# Mutating a minibinder against a TIGR03067 domain-containing protein

The target was a TIGR03067 domain-containing protein from a Planctomycetales bacterium.

Target sequence: MLQGSWTLVSGEQDGVEIPAADLDEYHLTITGNRHLVQWAGAVLEGTHTIDESQTPIAIDSADSVGPFEGMSLKGIVELDGNQLNICFAAPGQPRPTEFTTRDNKATVLHRWKRQDQ

Starting binder sequence: QTWLEVIKEQAKKLARKLAKQGELSPEELFERVEKAVEATLNLTKAQKEKILAKLYAFREKVAKKGKASEAELEAILDKIFQ

Structure prediction before any mutation:
């Protein structure tokens, strides 16, 4: 169940970690197949699709990266209680198979925790 | 290959495509690159700020010149994403 509001516990891109001081600037809201992400004053909205028949569970995001509008990001997702881990490859790159950016070219990993209500 | 290298190469491919169609506008290209950088969840705040500062500086230089060729824009993209 991906629905809800999430705060960032950790993140890394190409093996480089997001500084701890920046983590509280990241928020994610999932409603149905729609998501809204806040990042350092920027807001991103989009839609996603989930394929639970895959291991890890596959996610495609349709919020398209800039000049390459129409390309989806291919990713994997796992939910463990109130922790949501999402790993995406850059546009046009193959879907990741592991929740790590080490030895994974052009990938990002975000670990989210559910925000208390 | 890093996330940023992928974005850079895709921006170059877009510039080449638009040039072949006779539709390349430096202003439009910079705008689309800016949106890609701003919208990606995958850049740290520091990386985003550094890239955007370079982009704005080159955008201003090109605006003062009034034009830039496809080759010049590709070289600028190399510098923006260094």
């Amino acid at each position: 169940m991906l629905q809800g509001s999430w705060t960032l516990v950790s993140g890394e891109q190409d093996g480089v970690e997001i500084p701890a001081a920046d983590l509280d600037e990241y928020h994610l809201t999932i409603t149905g197949n729609r998501h809204l992400v806040q990042w350092a004053g920027a807001v991103l909205e989009g839609t996603h699709t989930i394929d639970e028949s895959q291991t890890p569970i596959a996610i495609d995001s349709a919020d398209s990266v800039g000049p390459f509008e129409g390309m989806s990001l291919k990713g994997i997702v796992e939910l463990d209680g109130n922790q949501l881990n999402i790993c995406f490859a850059a546009p046009g790159q193959p879907r990741p198979t592991e929740f790590t950016t080490r030895d994974n070219k052009a990938t990002v990993l975000h670990r989210w925790k559910r925000q208390d209500q | 290959q890093t996330w940023l290298e992928v974005i850079k190469e895709q921006a170059k491919k877009l510039a080449r495509k638009l040039a072949k169609q006779g539709e390349l506008s430096p202003e439009e290209l910079f705008e689309r690159v800016e949106k890609a950088v701003e919208a990606t969840l995958n850049l740290t705040k520091a990386q985003k700020e550094k890239i955007l500062a370079k982009l704005y500086a080159f955008r201003e230089k090109v605006a003062k010149k009034g034009k830039a060729s496809e080759a010049e824009l590709e070289a600028i993209l190399d510098k923006i994403f260094q």

Nothing here was measured: the structures and the effects on binding are all computed predictions.

1. For the binder carrying A39Q, the predicted association with the target was on par with that of the starting design. The binder's A39, in helix 2, only grazed target L44. Glutamine reached toward target W39 and V65 as well, but these contacts were just as faint, and binder N42 stopped resting against target Q13. The longer side chain apparently added little, and the starting design remained the running best.

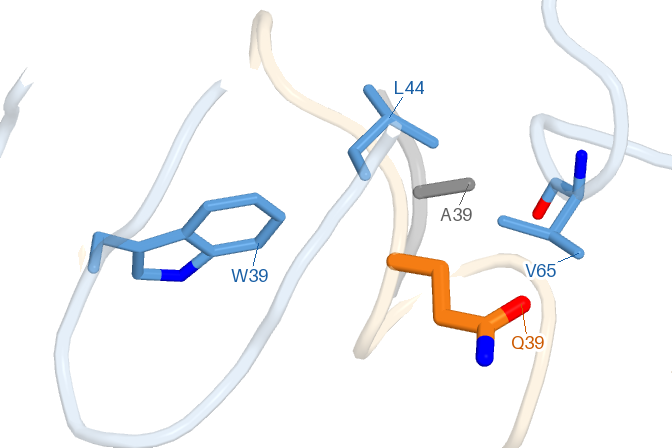
A39Q, with the old side chain in gray, the new one in orange, and target residues W39, L44 and V65 in blue. Throughout, dashed lines are the polar contacts of just the one model drawn; a bond that most other predictions lack is treated as absent in the text.

2. The T2Y/N42D variant was predicted to lose much of its affinity. Binder T2 had lain against target D14, while the binder's loop residue N42 had touched target Q13 and V108 and used its backbone to hydrogen-bond to that glutamine. The variant could not be placed reliably on the target. Either the bulky ring or the new negative charge could have been responsible, and neither mutation was kept.

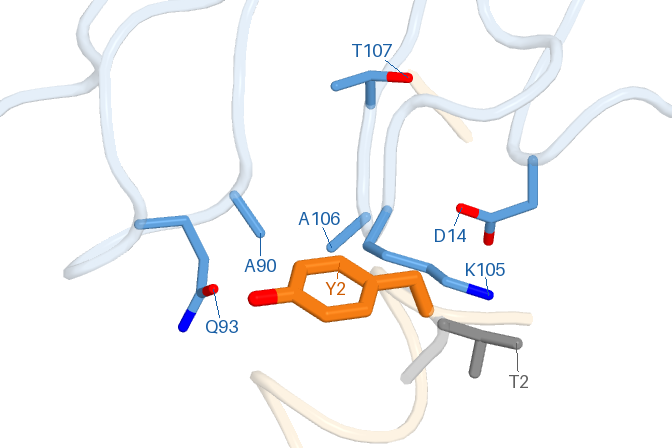
T2Y, overlaid near target D14, A90, Q93 and K105 through T107.

3. Introducing L14R/L41P into the binder raised its predicted affinity for the target. In helix 1, binder L14 had only brushed target P67, and arginine found no steady partner. In the loop after helix 2, binder L41 had sat against target V37 and L44, whereas proline met target Q13, I18 and Y26. The whole binder shifted: its W3 gained target W39 and F68 while leaving P91, and its R32 hydrogen-bonded to the backbone of target E69. Binder T2 and Q10 lost touch with target D14 and F68, respectively. A stiffer loop may have encouraged this arrangement, though neither mutation was tested alone. Both were carried forward.

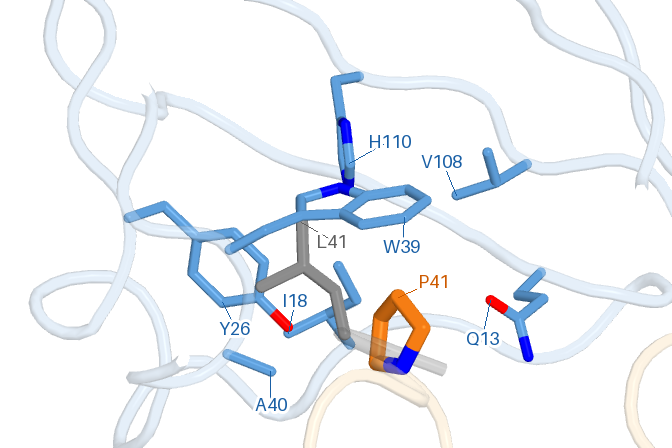
L41P, overlaid among target residues including Q13, I18, Y26 and W39.

4. The Q10N/A39I variant's modelled affinity, compared with that of the running best, was far lower. Binder Q10, in helix 1, had hydrogen-bonded to the backbone of target P91, and binder A39 had by now settled against target P67. No dependable complex emerged for the variant. Asparagine may have been too short to reach, or branched isoleucine may have fitted poorly, and the pair was dropped.

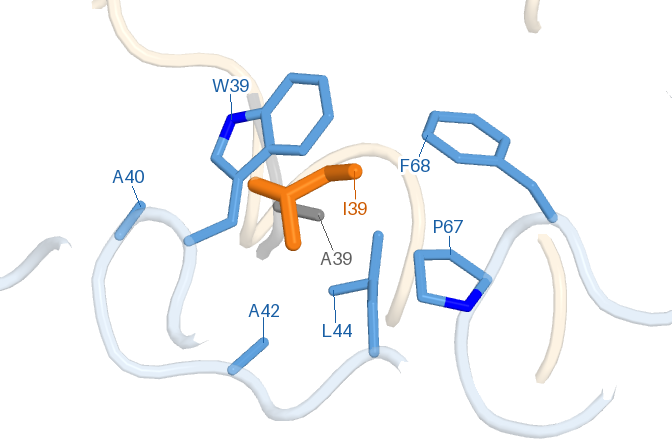
A39I beside target W39, A40, A42, L44, P67 and F68.

5. Introducing Q1I was expected to lower binding to the target sharply. The binder's first residue had formed a backbone-to-backbone hydrogen bond with target A106, and with isoleucine there the binder's position became uncertain. Isoleucine has the same backbone atoms, so that contact alone did not explain the loss. Glutamine stayed.

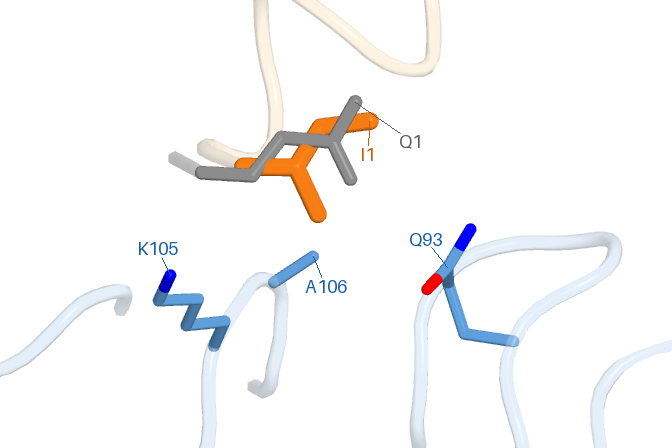
Q1I next to target Q93, K105 and A106.

6. For the binder carrying Q10W, the computed association was strongly disfavored relative to the running best. A slim, flexible glutamine that had bonded to the backbone of target P91 gave way to a broad, rigid ring system, and no convincing binding mode was found. The space beside target P91 may not accommodate that shape. The mutation was discarded.

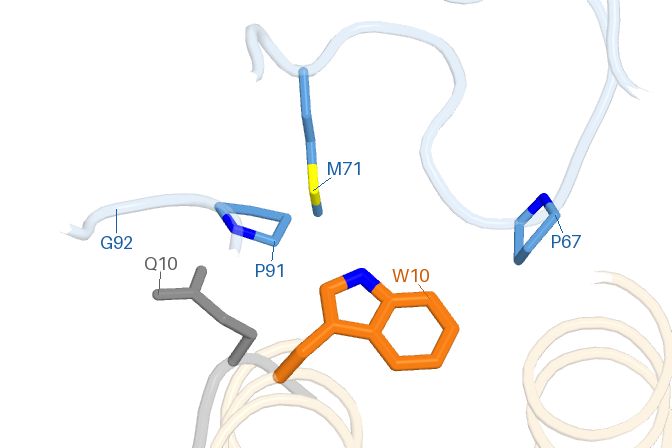
Q10W with target P67, M71, P91 and G92.

7. The Q10N/A71E variant lost a great deal of predicted affinity and was set aside. Binder A71, in helix 4, had no lasting contact with the target, while binder Q10 had reached the backbone of target P91. As in step 4, the variant had no well-defined place on the target. The shared Q10N was the likelier cause, perhaps through its shorter reach, but neither step isolated it.

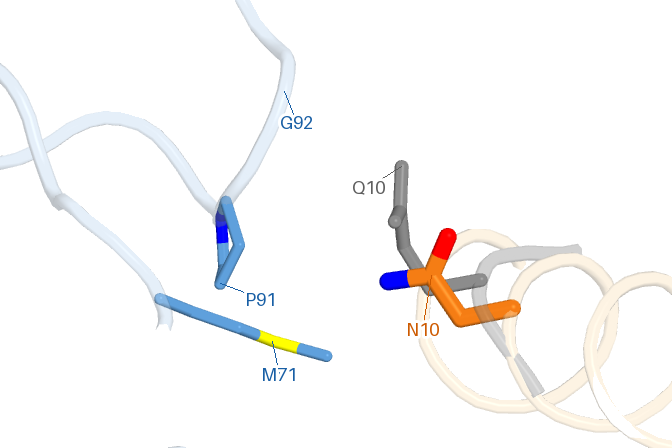
Q10N near target M71, P91 and G92.

8. Introducing Q1E into the binder lowered its computed affinity. Glutamate preserved the backbone hydrogen bond to target A106 and added contact with target K105, though no salt bridge appeared. An acid beside a lysine looks attractive on paper, so the contacts did not account for the decline. The running best kept Q1.

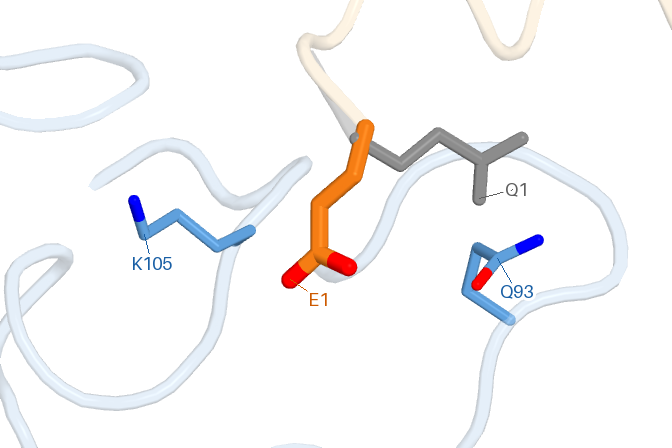
Q1E alongside target Q93 and K105.

9. Compared with that of the running best, the P41I variant's predicted affinity was much lower. The binder's proline had nestled against target Q13, I18 and Y26, and its replacement left the complex unresolved. Isoleucine is also nonpolar, so a greasy side chain was evidently not enough. Its branching close to the backbone may have suited the loop poorly, and it was not adopted.

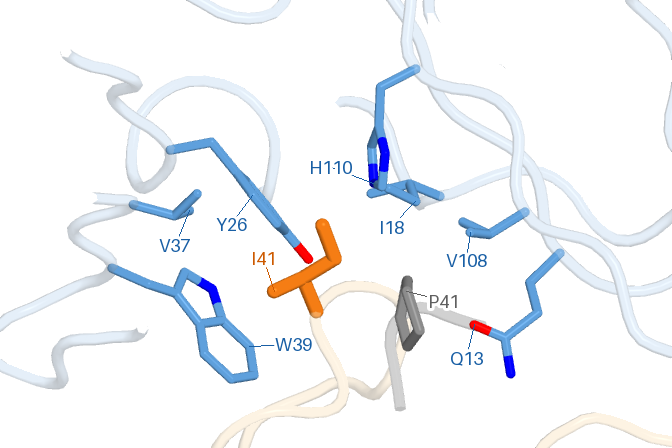
P41I among target Q13, I18, Y26, V37, W39, V108 and H110.

10. Introducing N42G was predicted to weaken binding greatly. Binder N42 had hydrogen-bonded to both the backbone and the side chain of target Q13, and had leaned on that residue and target V16. With glycine, no trustworthy placement emerged. Removing the side chain probably cost polar contacts and loosened the loop at once, so N42 was retained.

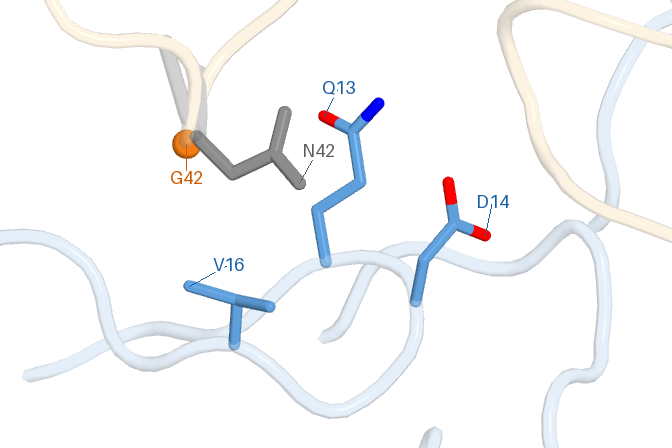
N42G beside target Q13, D14 and V16.

11. For the binder carrying Q1H, the modelled association was heavily disfavored relative to the running best. Glutamine had paired its backbone with that of target A106, but the histidine variant's position was too uncertain to read contacts from. The preference for glutamine over isoleucine, glutamate and histidine was consistent, although its structural cause remained unclear. The running best was unchanged.

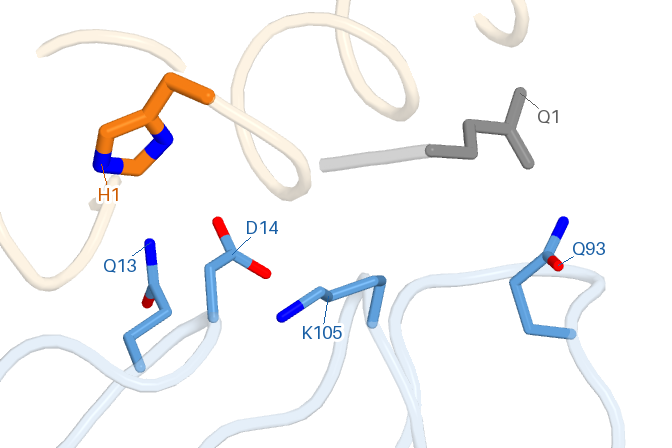
Q1H, overlaid near target Q13, D14, Q93 and K105.

12. The Q1L/W3Q variant suffered a large loss of predicted affinity. Binder W3, in helix 1, had been surrounded by target Q13, W39, F68, A89, A90, A106, T107 and V108, with its backbone hydrogen-bonded to target D14. The variant found no clear binding position. Glutamine probably could not replace so much nonpolar surface, but mutations at binder position 1 had been costly on their own, so the blame could not be assigned. Both were dropped.

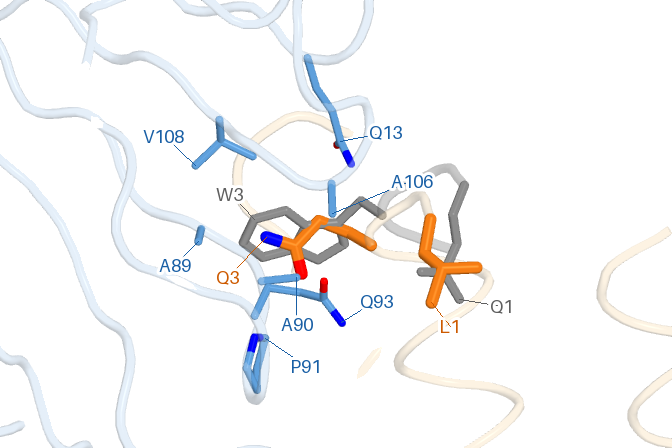
Q1L/W3Q with target residues including Q13, A89, A90, A106 and V108.

13. Introducing A36F into the binder steeply lowered its expected affinity. Binder A36, in helix 2, had made only glancing contact with target P67. Phenylalanine offered more surface, and aromatic rings often stack well on proline, yet no reliable complex resulted. The contacts gave no clear reason, and the mutation was not kept.

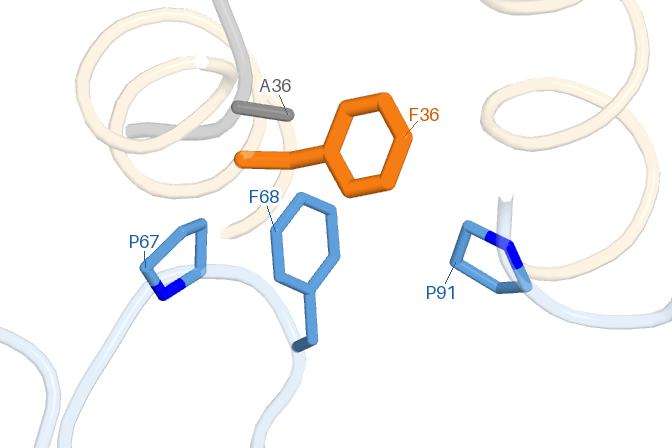
A36F, overlaid beside target P67, F68 and P91.

14. The Q10M/P41N variant's predicted affinity, compared with that of the running best, was higher. At binder position 10, methionine traded the hydrogen bond to target P91 for packing against target M71 and P91, a nonpolar patch suited to a flexible, greasy chain. Binder N41 kept proline's contacts with target Q13, I18 and Y26 and added V108. It also hydrogen-bonded to target Y26 and H110 and, through its backbone, to target Q13. Proline has neither a polar side chain nor a backbone NH to offer such partners. Elsewhere, the backbone of binder A39 gained a hydrogen bond to target W39, while binder I7 left target P91. Either mutation or both could have driven the gain, and both entered the running best.

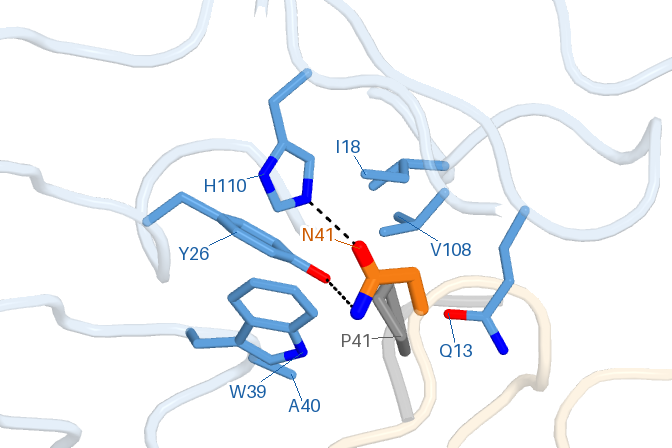
P41N among target Q13, I18, Y26, W39, A40, V108 and H110.

15. Introducing W3E/N41R was expected to reduce binding drastically. Glutamate put a charge where binder W3 had occupied a largely nonpolar site, and long, charged arginine replaced the compact amide that had bonded to target Y26 and H110. The variant could not be positioned with any certainty. Either mismatch might have been enough, and the pair was rejected.

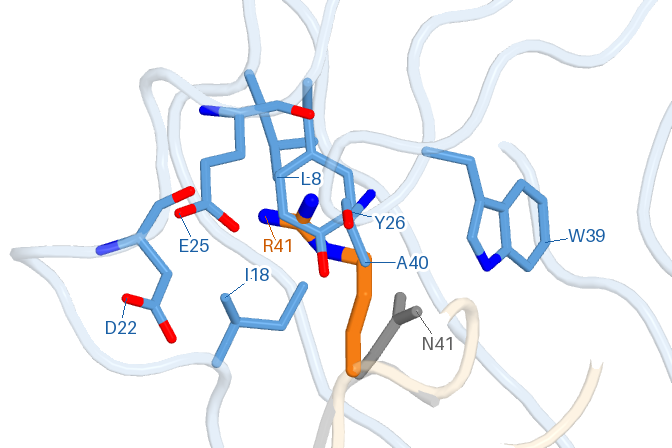
N41R, overlaid near target residues including I18, D22, E25, Y26 and W39.

16. For the binder carrying Q1M/W3R, the predicted association was far less favorable than for the running best. Binder Q1 had bonded to the backbone of target A106, which also lined the site holding binder W3. No credible arrangement took the place of these contacts. Arginine is large, but its charged tip was probably a poor match for target F68, A89 and V108. Q1M may have contributed too, and neither was carried forward.

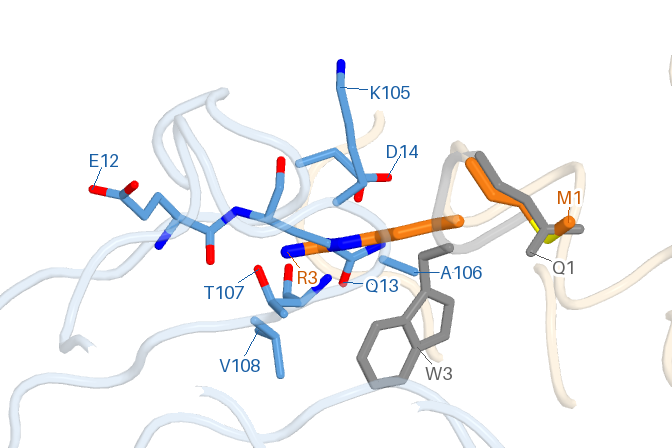
Q1M/W3R, overlaid with target E12 through D14 and K105 through V108.

17. The A36W variant gained predicted affinity. Where the binder's alanine had only skimmed target P67, tryptophan lay against target P67 and M71 and hydrogen-bonded to the P67 backbone. Binder R32 lost its bond to the backbone of target E69. Unlike the phenylalanine of step 13, tryptophan has a ring NH to donate, which may explain the difference. However, binder positions 10 and 41 had also changed in between, so the comparison was imperfect. A36W joined the running best.

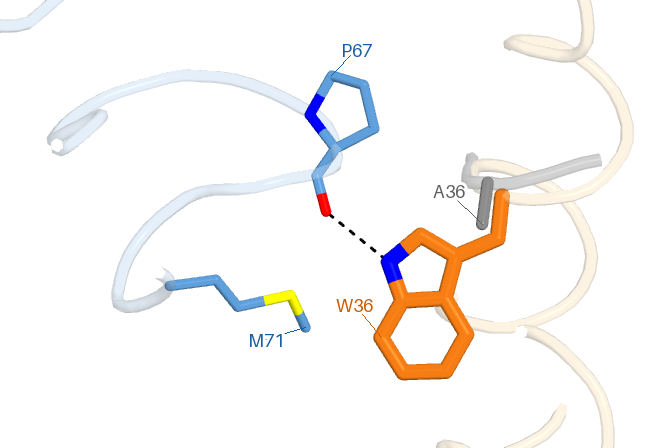
A36W beside target P67 and M71.

18. Introducing W3F/L43M into the binder greatly lowered its modelled affinity. Phenylalanine kept the backbone hydrogen bond to target D14 and much of tryptophan's packing, but no longer reached target F68 or A89. The binder's loop residue 43 exchanged a faint contact with target D22 for faint ones with target Q13 and Y26. Although binder T2 regained target D14, binder N41 lost its bond to target Y26 and its contact with target V108, and binder N42 lost its bond to the backbone of target Q13. The smaller ring may have underfilled its site, or methionine may have disturbed the loop. Neither was kept.

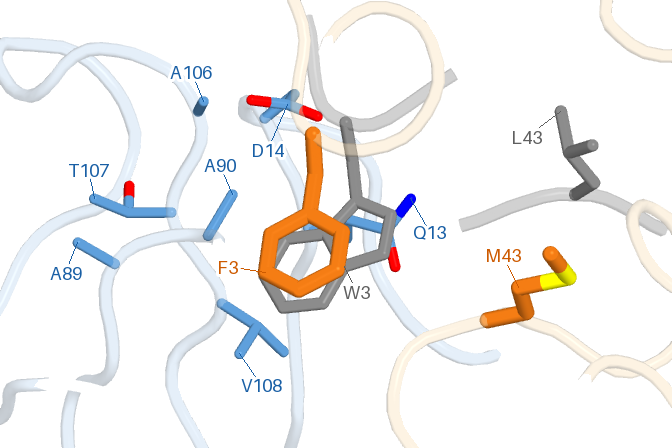
W3F/L43M with target Q13, D14, A89, A90 and A106 through V108.

The best design overall came from step 17 and differed from the start by Q10M/L14R/A36W/L41N. It was predicted to bind far better than the starting design, and its interface was modelled with confidence.

Final binder sequence: QTWLEVIKEMAKKRARKLAKQGELSPEELFERVEKWVEATNNLTKAQKEKILAKLYAFREKVAKKGKASEAELEAILDKIFQ

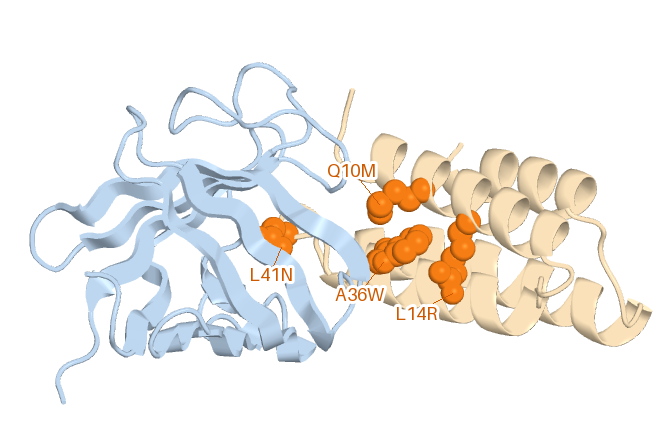
The final complex, with the target in pale blue, the binder in pale orange, and side chains that differ from the start as orange spheres.

For this target, the predictions favor tryptophan at binder position 3, filling the site lined by target F68, A89, A90 and V108. They also favor small amides in the binder's loop, with N41 hydrogen-bonding to target Y26 and H110, and N42 to target Q13. The target's nonpolar patch of P67, M71 and P91 was best served by a flexible methionine at binder position 10 and a tryptophan at 36 that both packed and donated a hydrogen bond. Of the retained mutations, only A36W was tested alone, and L14R made no steady contact. Binder Q1, whose backbone finally paired with target N104 and A106, was preferred to every replacement tried. Binder K45 formed a salt bridge with target E25, though its importance was never tested.

The predictions argue against glycine at binder position 42, isoleucine at 41, tryptophan at 10 and, in the setting tested, phenylalanine at 36. Replacing binder W3, shortening position 10 to asparagine or putting arginine at 41 also looks risky, although that evidence came only from paired mutations. Added bulk alone was no guide: the favored side chains combined a fitting shape with hydrogen bonds where the target offered partners.